# Fitting a nanobody to a viral glutaredoxin-like protein

How do you cover a surface that is both oily and charged? This site, on a glutaredoxin-like protein from unclassified Caudoviricetes, mixes hydrophobic side chains with lysines and loop backbone. A binder must displace water from the oily parts without stranding the polar ones. All structures and binding outcomes here are computed, not measured.

Target: MENTDNRYTLWTKEIGFCPKCMMAKQVLEANGVEFVERAIDSEENLAHLETFKSIGISSAPIITKGVTTDRLEVVSTGFEPDILAKL

Starting nanobody: QVQLVESGGGLVQAGGSLRLSCAASGSTSSIIFMGWYRQAPGKQREVVATSYITGMTYYADSVKGRFTISRDNDKNTVDLQMNNLKPEDTADYYCRAEDEYSTFENDGYWGQGTQVTVSS

Co-folded model of the target and the binder:
Amino acid sequence: MENTDNRYTLWTKEIGFCPKCMMAKQVLEANGVEFVERAIDSEENLAHLETFKSIGISSAPIITKGVTTDRLEVVSTGFEPDILAKL
Amino acid sequence: QVQLVESGGGLVQAGGSLRLSCAASGSTSSIIFMGWYRQAPGKQREVVATSYITGMTYYADSVKGRFTISRDNDKNTVDLQMNNLKPEDTADYYCRAEDEYSTFENDGYWGQGTQVTVSS
């Protein structure tokens, strides 16, 4: 199957500092997990940010699976190292 | 509700060492990250190293192998041992703490900074 539907996205906070984001990225890289990184608080992603907030997600990082907004599965929110280690 | 106090900055010759220390006081029971950031004149503030409450660490590439972060959860302190210092390490160094309730709008807690100057 094409990897586009199974792609992990690490949504990070670019404004200010996000040690949870830095640590999550480090864990994903150490476990060989393929992902793309996107800034949830950039202007281009404000619609995604509002969608996440609308379902009760209030902190970075967010890890999703899938490539379109209607097919995104939320895999993890905040820093959840046990979940990250098993991807 | 959290106060951070840094110490240990100063003037040192290139190749030398310094140890920075940061003590947290106040409502410290929810702190999960403590770390060090720096800002050189005319540059943006950048991460140097950070420590998660379980002992997991992160280092900026520019300091890996030269700097070591250590944390004492009982004393709510985080130290930065800086070895083999270079002139490009000259900056104001800031302690930062983040609690478990941080949100997209969280600013964390910052110290006032301690200056490190590395002369060539």

Numbering is sequential along each chain, not by an antibody scheme. Every substitution is in the nanobody, and each mutant is built on and compared with the incumbent, the best design so far.

## F to L at position 33, T to S at 103, F to L at 104

Q: In CDR1, F33 covers the target's P19, K20, M23 and F79. In CDR3, T103 grazes target K13 and S58, while F104 nestles among target I40, L49, K53, I57 through A60, and I62. Is this mutant predicted to bind better?

A: No, predicted worse, with no reliable pose. Leucine may underfill either aromatic position, though the effects cannot be separated.

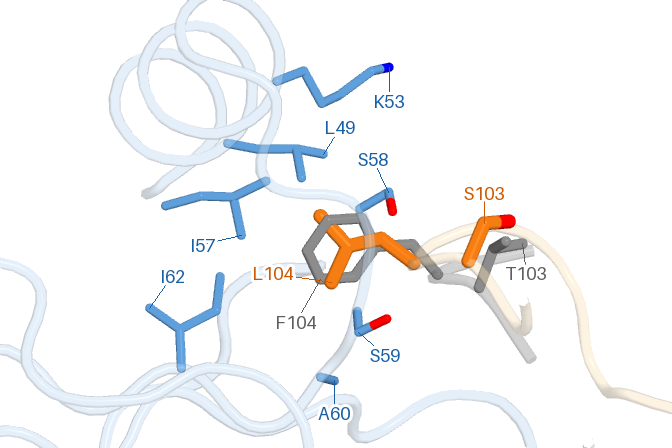
Substitutions at 103 and 104 near target L49, K53 and I57 through A60, with old side chains gray, new ones orange and target residues blue. Here and below, any dashes link polar atoms that lie close in one sampled model; the discussion ignores those that don't recur across predictions.

## I to L at position 32, M to A at 56

Q: I32 brushes the target's K20, and M56, in CDR2, lies against its M23, V27 and F79. Good or bad for predicted binding?

A: Bad, and the pose is uncertain. Alanine probably gives up methionine's hydrophobic reach, but L32 could contribute.

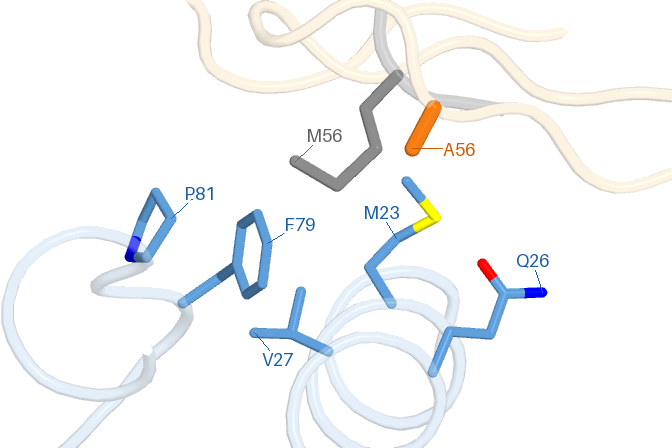
M to A at position 56, near target M23, V27 and F79.

## T to F at position 50

Q: T50, in CDR2, rests on the target's P19. Does phenylalanine weaken or strengthen the predicted association?

A: Strengthens it greatly, making this the incumbent. F50 keeps target P19 and adds M22 and M23, whose flexible, oily side chains likely mold around the ring. That apparently outweighs losing the E98 salt bridge to target K20, the N106 hydrogen bond to target K13 and M56's contact with target V27.

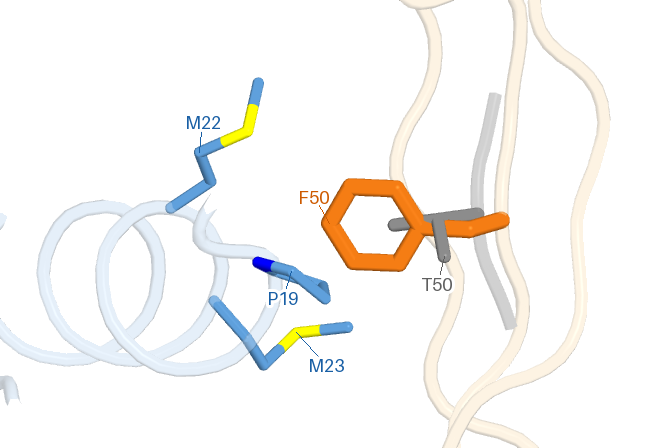
T to F at position 50, with target P19, M22 and M23.

## Y to V at position 52, E to Y at 98

Q: Y52, in CDR2, meets the target's F79, and E98, in CDR3, meets its P19. Rate the predicted effect: helps, hurts or neutral?

A: Hurts badly, leaving no trustworthy pose. Valine may be too short, or tyrosine too bulky.

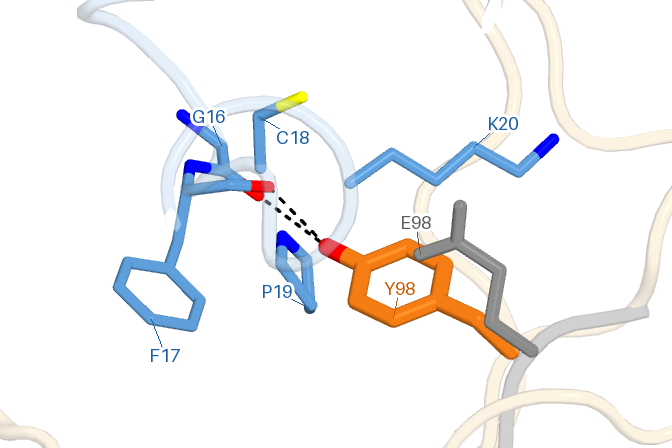
E to Y at position 98, beside target G16 through K20.

## S to G at position 30, F to T at 50, S to T at 102

Q: S30, in CDR1, has no stable contact, F50 covers target P19, M22 and M23, and S102, in CDR3, hydrogen-bonds to target K20. Does predicted binding retain, exceed or fall short of the incumbent's?

A: Falls far short, with placement unresolved. Removing the ring at 50 is the likeliest cause, since adding it alone helped.

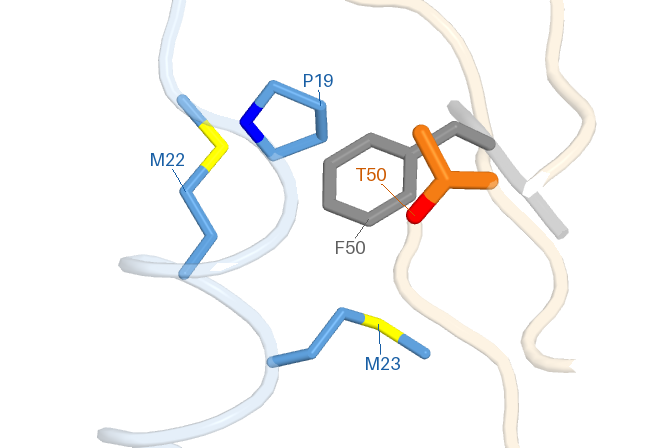
F to T at position 50, with target P19, M22 and M23.

## M to I at position 56, E to K at 100

Q: M56 contacts the target's M23 and F79, while E100, in CDR3, skims its K20. Is this the better binder in the prediction?

A: No, much worse, and no dependable pose emerges. Branched isoleucine may fit poorly, or the new lysine may repel target K20.

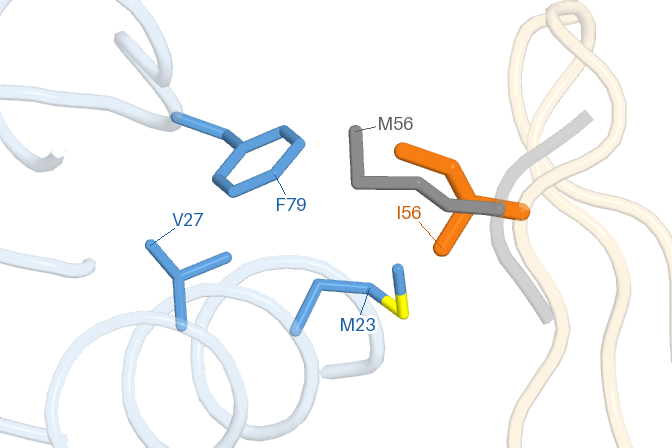
M to I at position 56, near target M23, V27 and F79.

## Y to F at position 52, D to P at 99, F to Y at 104

Q: Y52 touches target F79, D99 grazes target K20, and F104 occupies the pocket around target I57 and I62. Is the forecast for binding good or bad?

A: Very bad, with no convincing pose. Proline could distort CDR3, and removing or adding a ring hydroxyl could also matter.

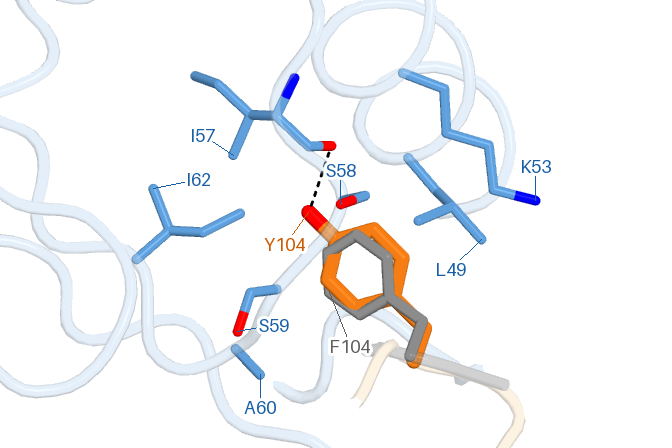
F to Y at position 104, among target L49, K53, I57 through A60, and I62.

## F to T at position 50, T to G at 103

Q: F50 spans the target's P19, M22 and M23, and T103 now leans on its S58. Should the modelled association weaken or strengthen?

A: It weakens sharply, and the pose is doubtful. Losing the ring again seems costly, and glycine may also loosen CDR3.

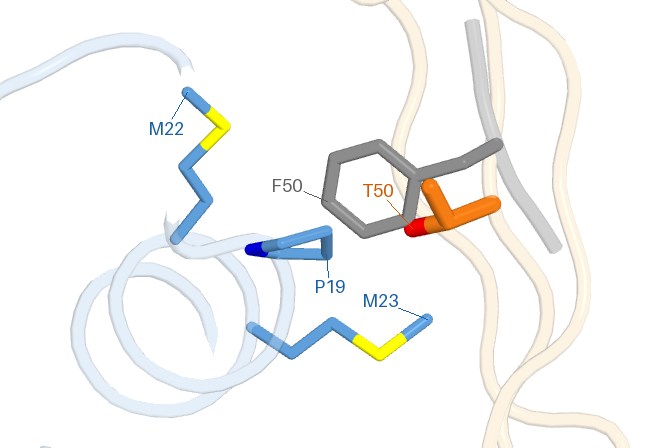
F to T at position 50, beside target P19, M22 and M23.

## E to Y at position 100, S to G at 102

Q: E100 brushes the target's K20, and S102 hydrogen-bonds to it. Is this pair expected to help, hurt or be neutral?

A: It hurts considerably. Y100 only skims target K20, as G102 does K20 and S59. Removing both an acid and a hydrogen bond may leave that lysine poorly accommodated.

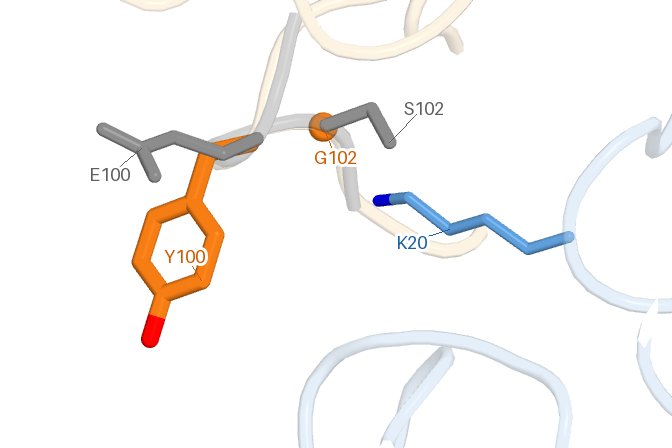
E to Y at position 100 and S to G at 102, near target K20.

## F to S at position 33, F to K at 50

Q: Together these rings cover the target's P19, K20, M22, M23 and F79. Does the mutant match, exceed or fall short of the incumbent's computed binding?

A: Falls far short, without a credible pose. A small polar group and a charge are probably poor cover for this oily patch.

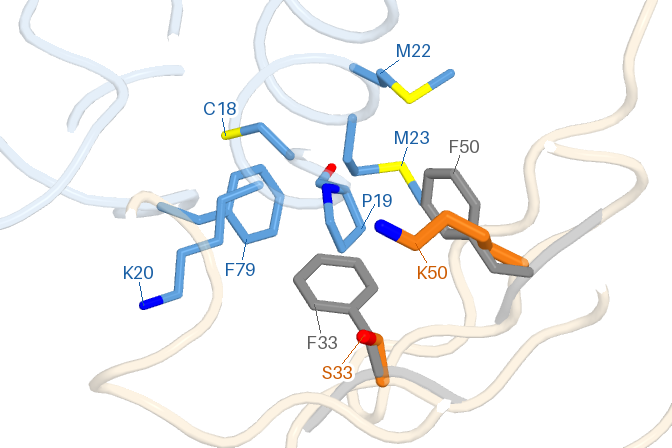
Substitutions at 33 and 50, laid onto the incumbent's pose near target P19, M22, M23 and F79.

## Y to F at position 52

Q: Y52 sits against the target's F79. Is removing just its hydroxyl predicted to give a better binder?

A: No, a far worse one. F52 reaches target P19, K20, M23 and F79, while F33 loses the last three. I32 gains target F79, and V47 and F50 gain target F17. The hydroxyl may help hold the original arrangement, though the contacts do not show how.

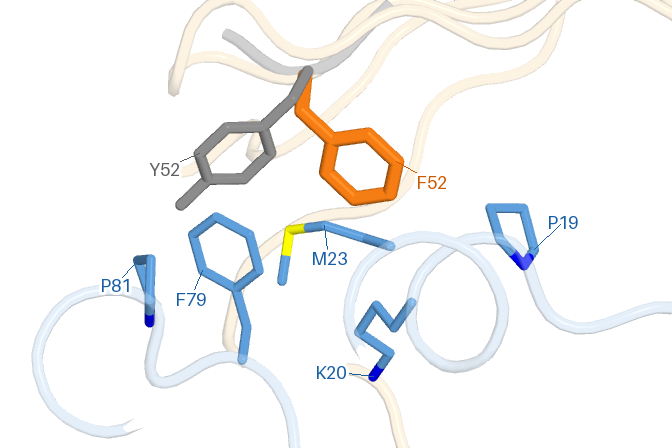
Y to F at position 52, with target P19, K20, M23, F79 and P81.

## E to D at position 98, F to W at 104

Q: E98 touches target P19. F104 sits in its pocket, making a backbone-to-backbone hydrogen bond with target S58. Good or bad for modelled binding?

A: Good, and both substitutions join the incumbent. D98 still touches target P19. W104 keeps the earlier contacts and adds hydrogen bonding to the backbone of target I57 and S58. Tryptophan's ring NH plausibly suits an oily pocket edged with carbonyls, though D98 may share the credit.

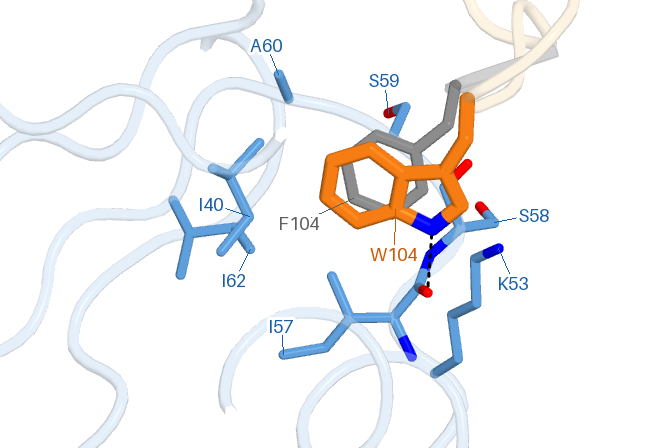
F to W at position 104, among target I40, K53, I57 through A60, and I62.

## R to F at position 96, E to T at 100

Q: In CDR3, R96 hydrogen-bonds to the backbone of target F17, and E100's backbone now bonds to target K20. Is the association predicted to weaken or strengthen?

A: It weakens greatly. F96 meets target P19, T100 makes no lasting contact, and framework Y37 loses target F17. W104 gains a backbone hydrogen bond to target K13, but that seems insufficient to replace the lost polar links.

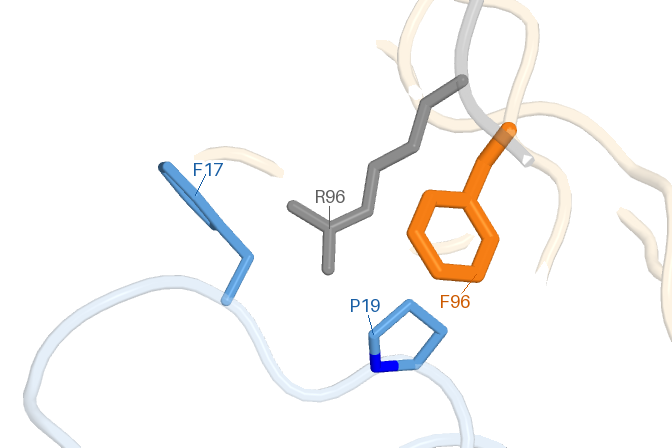
R to F at position 96, with target F17 and P19.

## F to D at position 33, W to V at 104

Q: F33 covers target P19, K20, M23 and F79, while W104 fills the pocket beside target S58. Rate the computed effect: helps, hurts or neutral?

A: Hurts severely, with no settled pose. Aspartate would put charge against oily groups, and valine likely leaves the pocket underfilled.

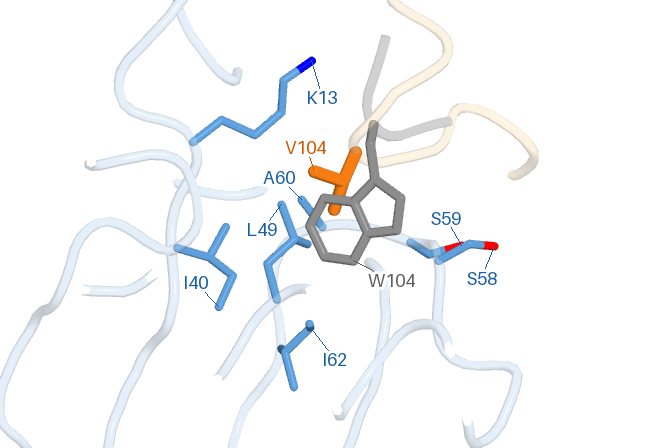
W to V at position 104, near target I40, L49, S58, A60 and I62.

## I to Y at position 53, S to E at 102, N to D at 106

Q: I53 (CDR2) and N106 (CDR3) make no stable contact, and S102 hydrogen-bonds to target K20. Will predicted binding equal, exceed or fall short of the incumbent's?

A: Exceeds it, so all three carry forward. Y53 makes no regular contact, E102 only grazes target K20, S58 and S59, and D106 brushes target K13. These contacts explain little, though acids near lysines may offer loose attraction. Serine's hydrogen bond appears dispensable here.

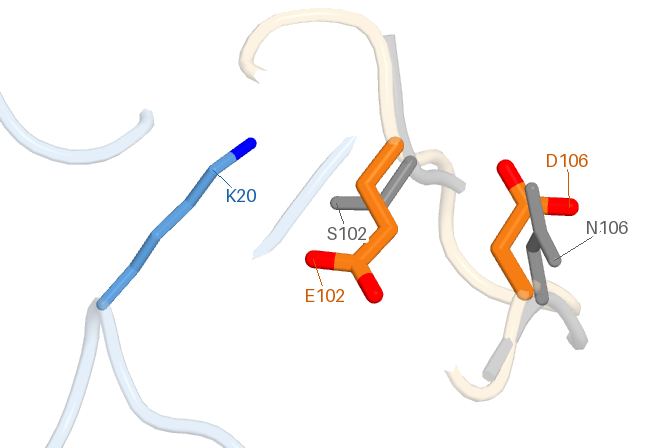
S to E at position 102 and N to D at 106, with target K20.

## E to D at position 102

Q: E102 lightly touches the target's K20, S58 and S59. Is the shorter acid predicted to bind better?

A: No, predicted comparable, so the incumbent stays. D102 grazes the same residues, suggesting that the acid's length matters little.

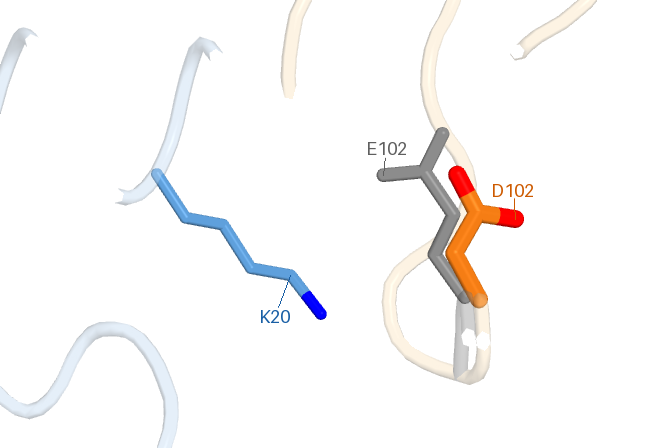
E to D at position 102, near target K20.

## What this target wants

The best design carries F50, Y53, D98, E102, W104 and D106. It has a confidently modelled interface and is predicted to bind far better than the start.

Final nanobody: QVQLVESGGGLVQAGGSLRLSCAASGSTSSIIFMGWYRQAPGKQREVVAFSYYTGMTYYADSVKGRFTISRDNDKNTVDLQMNNLKPEDTADYYCRADDEYETWEDDGYWGQGTQVTVSS

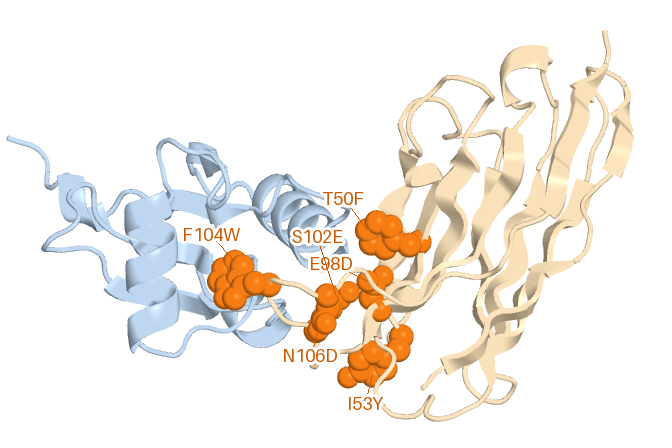
The final complex, with target pale blue, binder pale orange and changed side chains as orange spheres.

The predictions favor aromatic cover over the target's P19, M22, M23 and F79. F50 is the clearest gain, alongside F33, Y58, flexible M56 and Y52, whose hydroxyl appears important. The target's pocket around I57 and I62 favors a large ring at binder position 104, with tryptophan also bonding to the backbone.

Around these patches, the modelled interface holds target F17 with framework Y37, R45 and W110 and a hydrogen bond from R96. The backbones of binder T57 and E100 bond to target Q26 and K20, and binder E105 forms a salt bridge with target K53. Either acid serves at 102.

The predictions discourage small or charged replacements for the rings at 33, 50 and 104, and trading away M56, R96 or E100, although that evidence comes largely from combined substitutions.